# Fitting a minibinder to a Chloroflexota oxidoreductase

This site on an oxidoreductase from Chloroflexota posed a mixed chemical problem. Its strands offered backbone hydrogen bonds and nonpolar side chains, while charged and polar groups lay close by. A binder had to cover the greasy surface without stranding polar atoms away from water.

Target sequence, possibly one domain of the enzyme: MTYKSILVSQHGGPEVMQIIEKELRPPAAKEARIKVLAASVSRPDVTVRRGEALYSNTPLRQKLPFTPGYAIIGEVVAVGQEVKGAEVGDRVGVLTVTGGYTRCCIGGATG

Starting binder, 78 residues: NPSTEKKLEADALLDPLLSDPEIIEDLLTSLFRAIGYDVKVRVKDRDKDGKYIDVDIEDKNGKRIRLKINKNGMFKFQ

Predicted starting complex, target first:
């Protein structure tokens, strides 16, 4: 099974965003899988897509390729065995930094 | 797939995000607007243990909710 994500493989305007298919996988023991219900577009997303530094006082740049999206609203659809504080069915927000332009988001959920 | 998925690059950017209240406020304002809510967002002081960031959300009618963002950038809706 797959889900759709947006991939950026080169810097530029909105035209550089490509729809790709990713394999759906179970979450690892400390991960939660989240069905993305909404993702926002904000100034940091545009800045990173254009290849500009997000933080002017640091050399950190978003490496290519990447999936854009700094924040999402979603629903928890699976949790690993060691996840605490999140349950299937929870409505959550996540500051993902990248990876929000996707139908499915998997990431660390412990802590 | 094991627990070694490719999330290291996102983690490297998360700490600067969580350290800057203005960025958090802008992102959350944009996020709520994307689902139809025009809100004001204010980051409050972190808790004493540093485990959570407290955020107040106020809609145009003055209704307020509080969110706690954990170290993974996640928060639940109450």
């Amino acid at each position: 099974m797959t889900y759709k994500s947006i991939l950026v493989s080169q810097h530029g305007g909105p035209e550089v965003m490509q729809i790709i298919e990713k394999e759906l996988r179970p979450p690892a023991a400390k991960e939660a899988r989240i069905k993305v219900l909404a993702a926002s577009v904000s100034r940091p997303d545009v800045t990173v897509r254009r290849g500009e530094a997000l933080y002017s006082n640091t050399p950190l740049r978003q490496k290519l390729p990447f999936t854009p999206g700094y924040a999402i609203i979603g629903e928890v659809v699976a949790v690993g065995q060691e996840v605490k504080g999140a349950e299937v069915g929870d409505r959550v927000g996540v500051l993902t930094v990248t990876g929000g332009y996707t139908r499915c988001c998997i990431g660390g959920a412990t802590g | 797939n094991p627990s070694t998925e490719k999330k290291l690059e996102a983690d490297a950017l998360l700490d600067p995000l969580l350290s800057d209240p203005e960025i958090i406020e802008d992102l959350l304002t944009s996020l709520f607007r994307a689902i139809g809510y025009d809100v004001k967002v204010r980051v409050k002081d972190r808790d004493k243990d540093g485990k959570y960031i407290d955020v107040d959300i106020e809609d145009k009618n003055g209704k307020r909710i509080r969110l706690k963002i954990n170290k993974n950038g996640m928060f639940k809706f109450q």

All structures and binding changes here are computational predictions, not observations. Each variant was compared with the parent sequence, meaning the best design up to that point.

## The strand pairing and the two helices

The first variant combined E9L and F75N. Binder E9, in helix 1, had grazed target Q62 and K63, while F75, in strand 4, lay against target G93 and hydrogen-bonded to its backbone. The variant ranked far worse and had no reliable pose. Glycine leaves room for a neighbour's ring, which asparagine would cover poorly, but either edit could have been responsible.

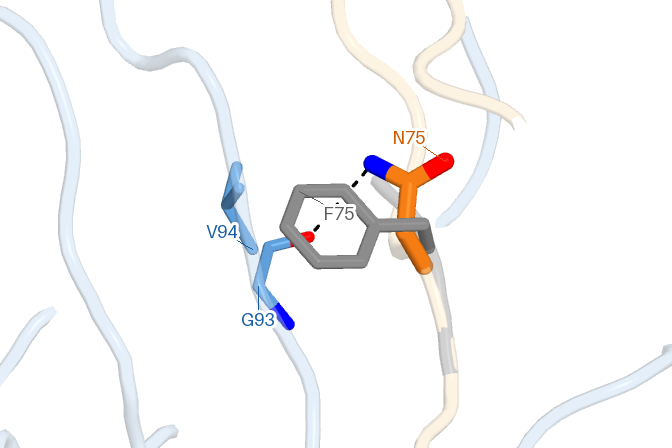
F75N beside target G93 and V94, with the old side chain gray, the new one orange and target residues blue. These views use one predicted model apiece and draw its polar contacts as dashes; the description keeps to bonds found in a majority of the models.

L28R changed a helix 2 leucine that only brushed target L95. Predicted affinity fell sharply, and the binder could not be placed with confidence. A charge may have been hard to accommodate so near a nonpolar surface.

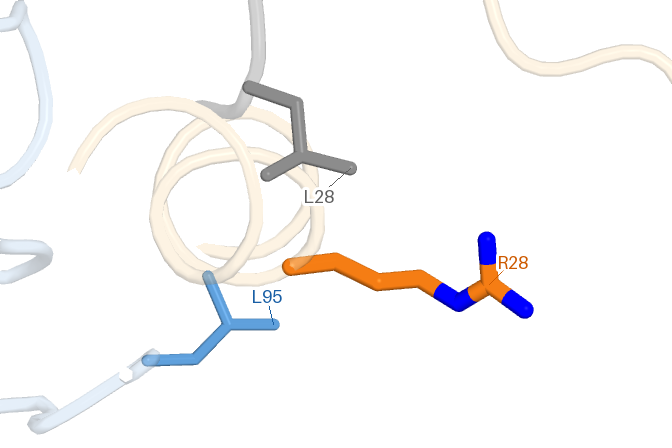
L28R near target L95, with the variant laid onto the earlier pose.

A10G and L31F came together. Binder A10, in helix 1, had scarcely reached target T96, whereas L31, in helix 2, rested on target S40, A71, I72 and I73. The ranking was essentially unchanged, so the parent sequence stayed. F31 kept those partners and added packing and a backbone hydrogen bond with target Y70. The pose shifted, however, and helix 1 lost contacts with target Y55, so gains and losses may have cancelled.

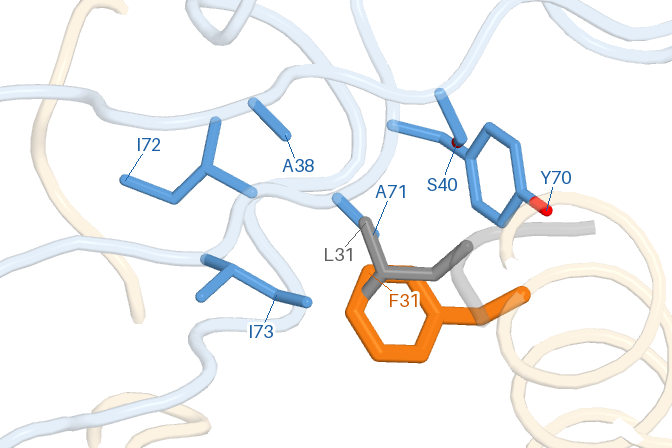
L31F among target A38, S40, Y70, A71, I72 and I73.

## Around target Y55

P16E in helix 1 and I23D in helix 2 replaced nonpolar residues that had both leaned on target Y55. The modelled interaction got stronger, and this variant became the parent sequence. E16 still lay against Y55 and hydrogen-bonded to target N57. D23 formed a salt bridge with target R43, packed against P44 and hydrogen-bonded to Y55. Carboxylates plausibly suited this patch of hydrogen-bond donors and positive charge, although neither edit was tested alone.

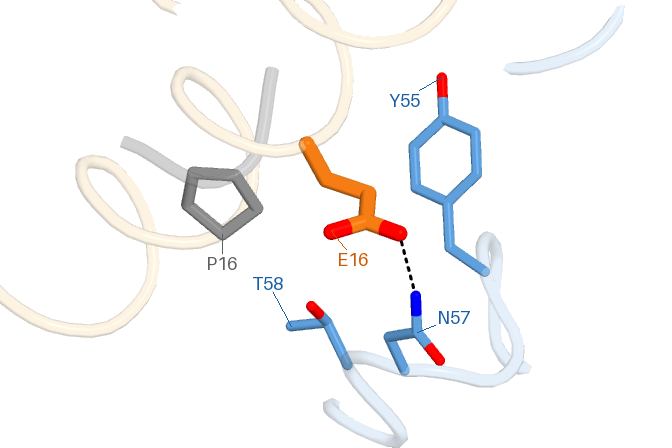
P16E with target Y55, N57 and T58.

Next came L13H and D26E. Binder L13, in helix 1, had sat against target V97, and D26, in helix 2, had no lasting contact. This pair ranked worse. H13 touched target V97 and L54, while E26 only skimmed target R43. A more polar partner may have suited V97 less well, but the edits could not be separated.

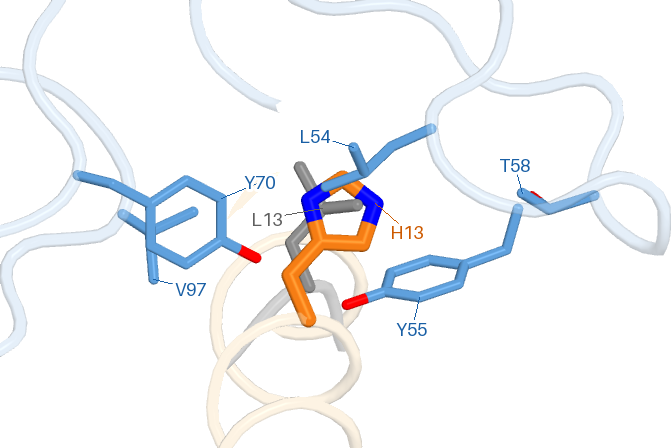
L13H near target L54, Y55, T58, Y70 and V97.

## The binder's tail and helix 1

F77L shrank the loop residue that had packed against target I73, R91 and V92 and shared a backbone hydrogen bond with R91. The modelled interaction became much weaker, with no dependable pose. Leucine is also nonpolar, so the ring's size and flat shape probably mattered.

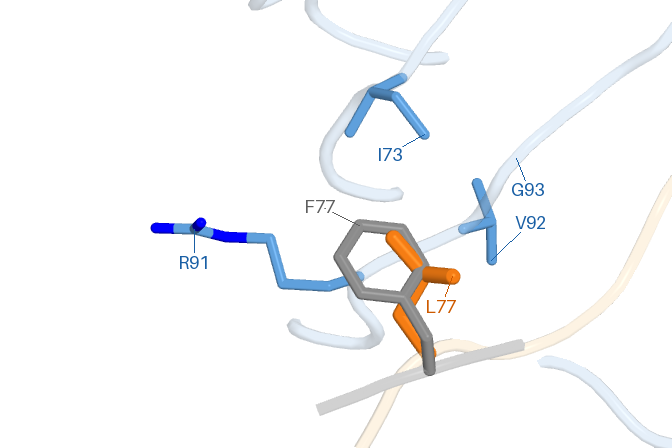
F77L beside target I73, R91, V92 and G93.

D11R reversed the charge of a helix 1 residue with no persistent target contact. Predicted affinity fell. The arginine found no steady partner either, leaving the loss unexplained by contacts.

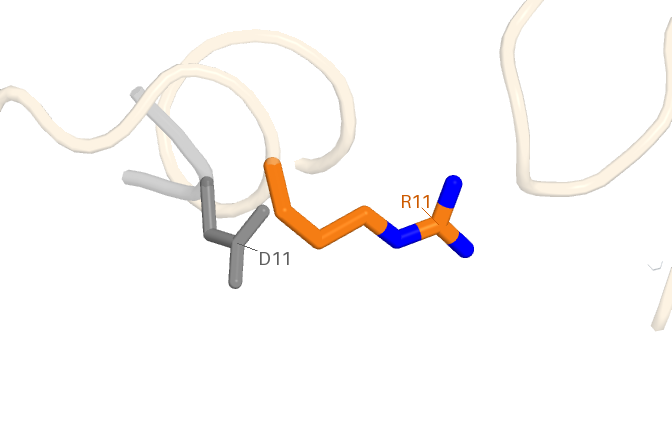
D11R, with no target residue close enough to be drawn.

L13Q was combined with F77L, altering the binder's contacts with target V97 and with target I73, R91 and V92. The variant ranked below the parent sequence. Both new residues kept the old partners, but binder L31 lost its packing on target A38, and binder K76 its packing on target D90. Leucine could therefore occupy position 77 in a model, though perhaps less snugly. Why this pair suffered less than F77L alone was unclear.

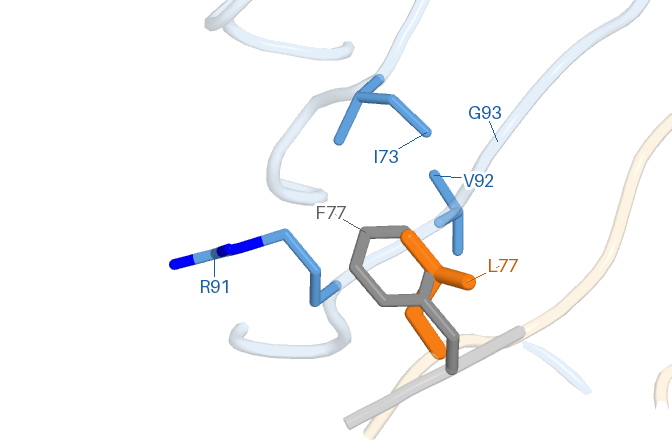
F77L from the L13Q variant, with target I73, R91, V92 and G93.

## Along the target's R91 to L95 strand

I69R replaced a strand 3 isoleucine that had packed against target L95. It ranked far worse and yielded no trustworthy pose. As with L28R, a likely cause was a long, charged side chain where L95 favored nonpolar company.

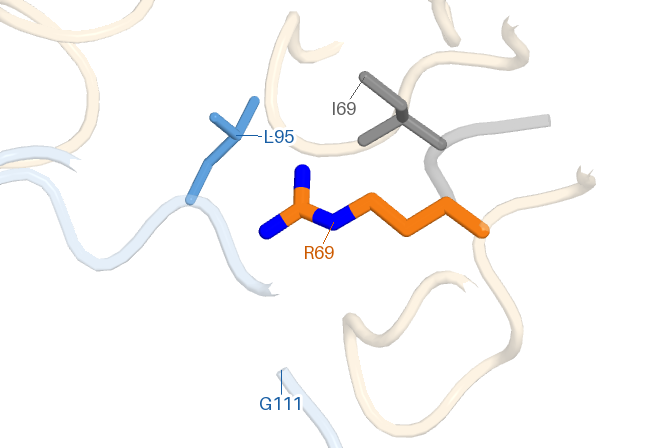
I69R near target L95 and G111.

F75G removed the ring that had covered target G93 beside their backbone hydrogen bond. Predicted affinity dropped steeply, and no convincing pose emerged. Glycine can still make that bond, so the loss probably reflected missing packing, a more flexible strand, or both.

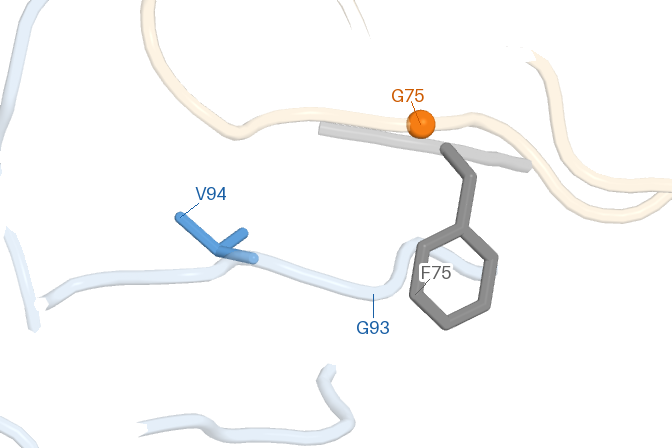
F75G opposite target G93 and V94.

F77E put an acid in place of the ring lying on target I73, R91 and V92. The modelled interaction weakened greatly. E77 kept the backbone bond and packing with R91 but lost I73 and V92, and binder helix 2 also shed contacts. No salt bridge appeared, suggesting that this position needed nonpolar bulk despite the neighbouring arginine.

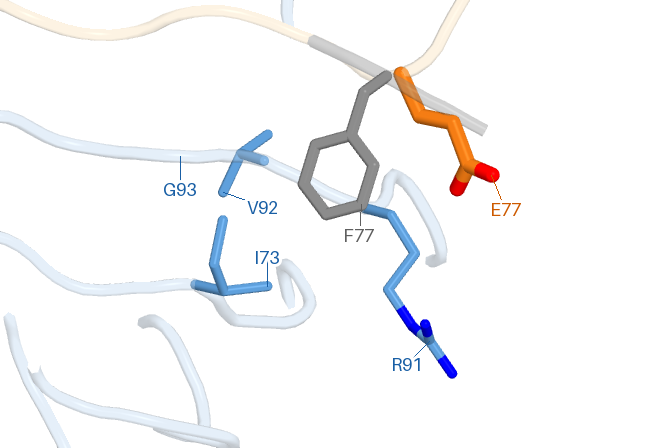
F77E with target I73, R91, V92 and G93.

N72M and F75L were made together. Binder loop residue N72 had only lightly touched target L95, T110 and G111 in the parent sequence, while F75 paired with and covered target G93. The result ranked far worse, without a credible pose. This fitted a preference for the ring at 75, though the methionine could also have contributed.

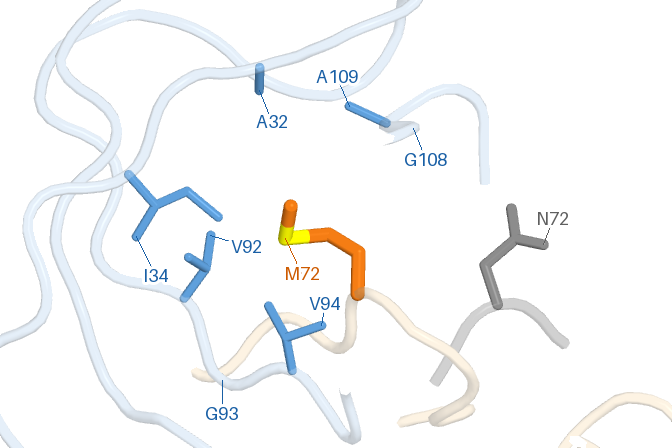
N72M laid onto the earlier pose, with target residues including I34, V94, G108 and A109.

I35N with F77L altered two binder residues that had shared target I73, one from helix 2 and one from the tail. Predicted affinity fell a long way, and the pose was uncertain. Both edits reduced nonpolar cover for I73, but F77L alone had done similar damage, so the effect of I35N remained unknown.

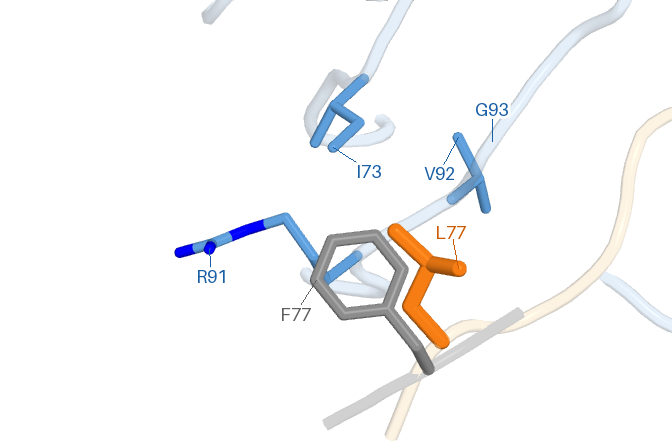
F77L from the I35N variant, near target I73, R91, V92 and G93.

## The flanks of target L95

A34Y and G73Y introduced large rings. Binder A34, in helix 2, had just reached target A38, and binder G73, in strand 4, had made a backbone hydrogen bond with target L95. The variant ranked far worse. Y34 packed on target A38 and I73, while Y73 kept the bond and touched target G111. Yet the pose moved, and binder L31 lost target A38, A39 and S40. The added bulk seemed to have displaced better packing.

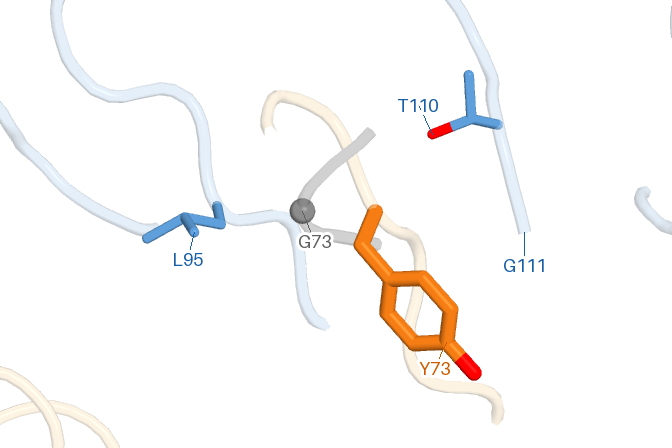
G73Y beside target L95, T110 and G111.

L18W enlarged a helix 1 residue that had no regular contact with the target. The modelled interaction got weaker. Tryptophan gained no stable contact, and the interface offered no clear explanation.

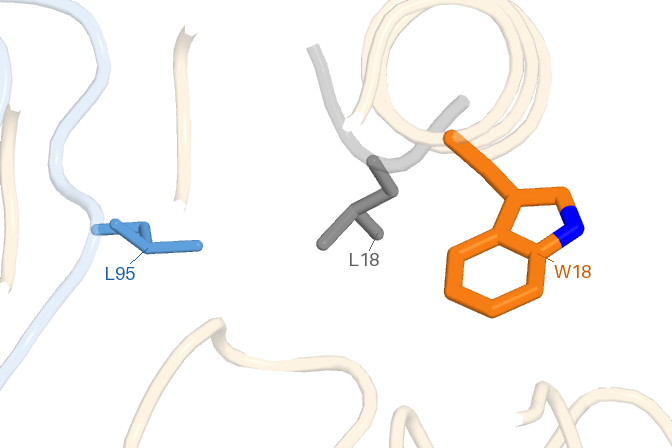
L18W near target L95.

G73V added a branched side chain where the binder's glycine had paired with the backbone of target L95. Predicted affinity declined. V73 packed against target T110, the bond to L95 passed to binder N72, and binder M74 lost target V94. As in the tyrosine variant, a side chain here appeared to disturb the strand's fit.

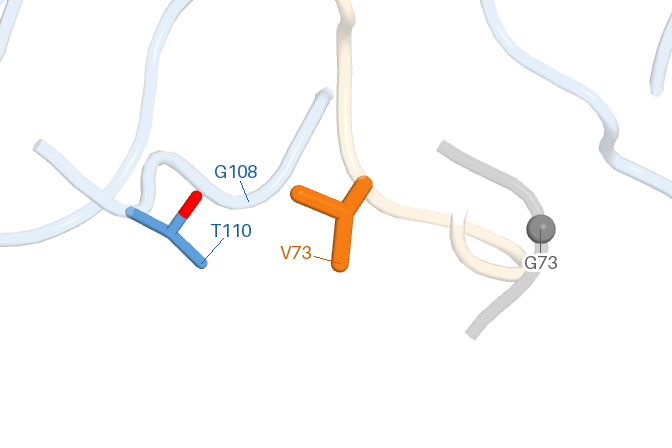
G73V near target G108 and T110, with the old binder laid onto the new pose.

L17A was paired with M74D. Binder L17, in helix 1, had rested on target Y70 and L95, and M74, in strand 4, on target V92 and V94. This variant ranked far worse and could not be confidently positioned. Trimming the leucine and setting a charge against the valines could each have been costly.

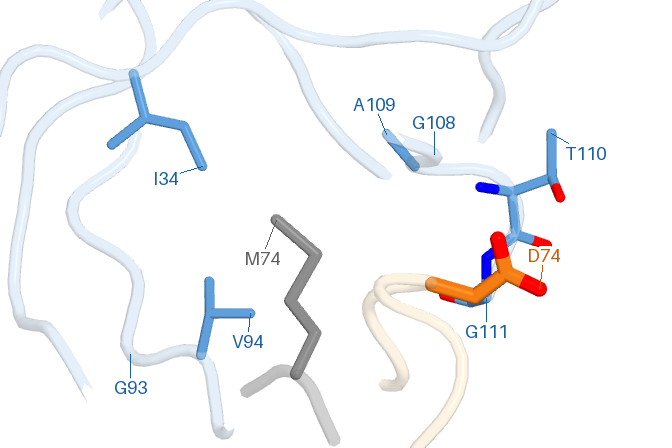
M74D laid onto the earlier pose, with target residues including I34, G93, V94 and A109.

## The loop between the helices and the ends of the interface

D20H changed a binder loop aspartate that lay against target Y55. Predicted affinity rose markedly, and this variant became the parent sequence. H20 still packed on Y55, and binder L13 gained contact with target R61. Histidine may have matched the tyrosine ring better or eased repulsion from the binder's acidic E16 and D23, but the contacts alone did not explain so large a gain.

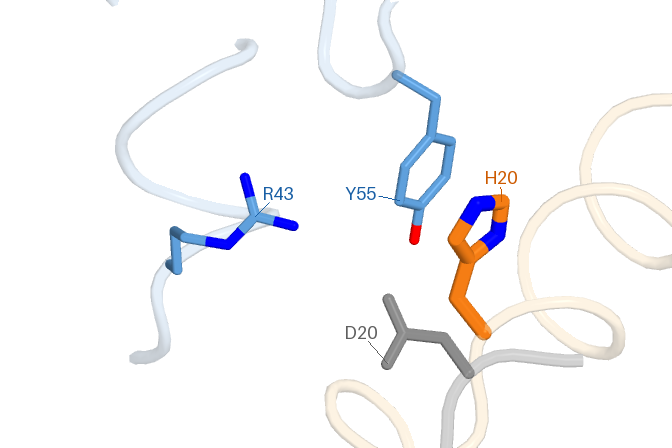
D20H with target R43 and Y55.

L13H and F77L were then made together. Binder L13 by now touched target R61, Q62 and V97, and F77 still met target I73, R91 and V92. The variant ranked worse. H13 retained only V97, while L77 kept its partners and binder K76 lost its packing on target D90. Either edit may have loosened the fit.

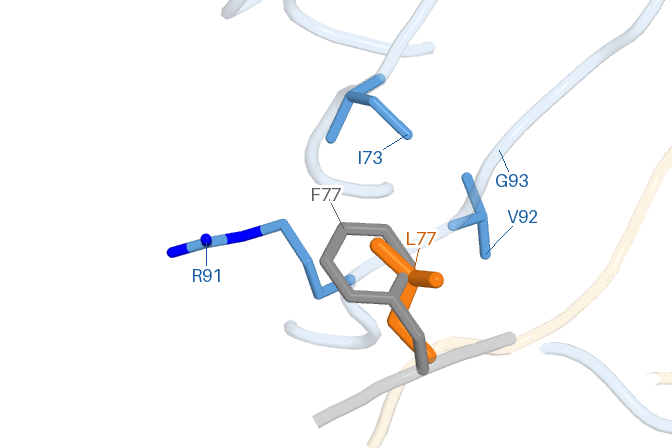
F77L from the L13H variant, with target I73, R91, V92 and G93.

## What the target wants from a binder

The best design carried P16E, D20H and I23D. It ranked far better than the start, with a confidently predicted interface.

Final binder: NPSTEKKLEADALLDELLSHPEDIEDLLTSLFRAIGYDVKVRVKDRDKDGKYIDVDIEDKNGKRIRLKINKNGMFKFQ

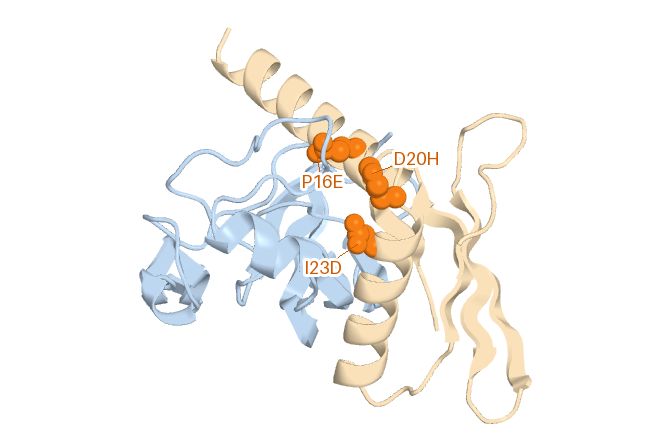
The final complex, with the target pale blue, the binder pale orange and the changed side chains as orange spheres.

The predictions favored a backbone pairing of binder G73, F75 and F77 with target L95, G93 and R91, with no side chain at 73 and aromatic rings at 75 and 77. Alongside it, binder K76 formed a salt bridge with target D90. Nonpolar binder residues carried the surrounding packing: L13 on target V97, L17 and I69 on target L95, L31 and I35 on target I73, and M74 on target V92 and V94. Several of these were changed only in paired edits, so their individual importance was less certain.

Around target Y55, the models favored polar partners: histidine at binder position 20, and acids at 16 and 23, which finally engaged target T58 and R43 respectively. They argued against charges at binder positions 28, 69 and 77, smaller side chains at 75 and 77, and added bulk at 73. Even positions 11 and 18, which made no steady contact, could not be assumed free to change.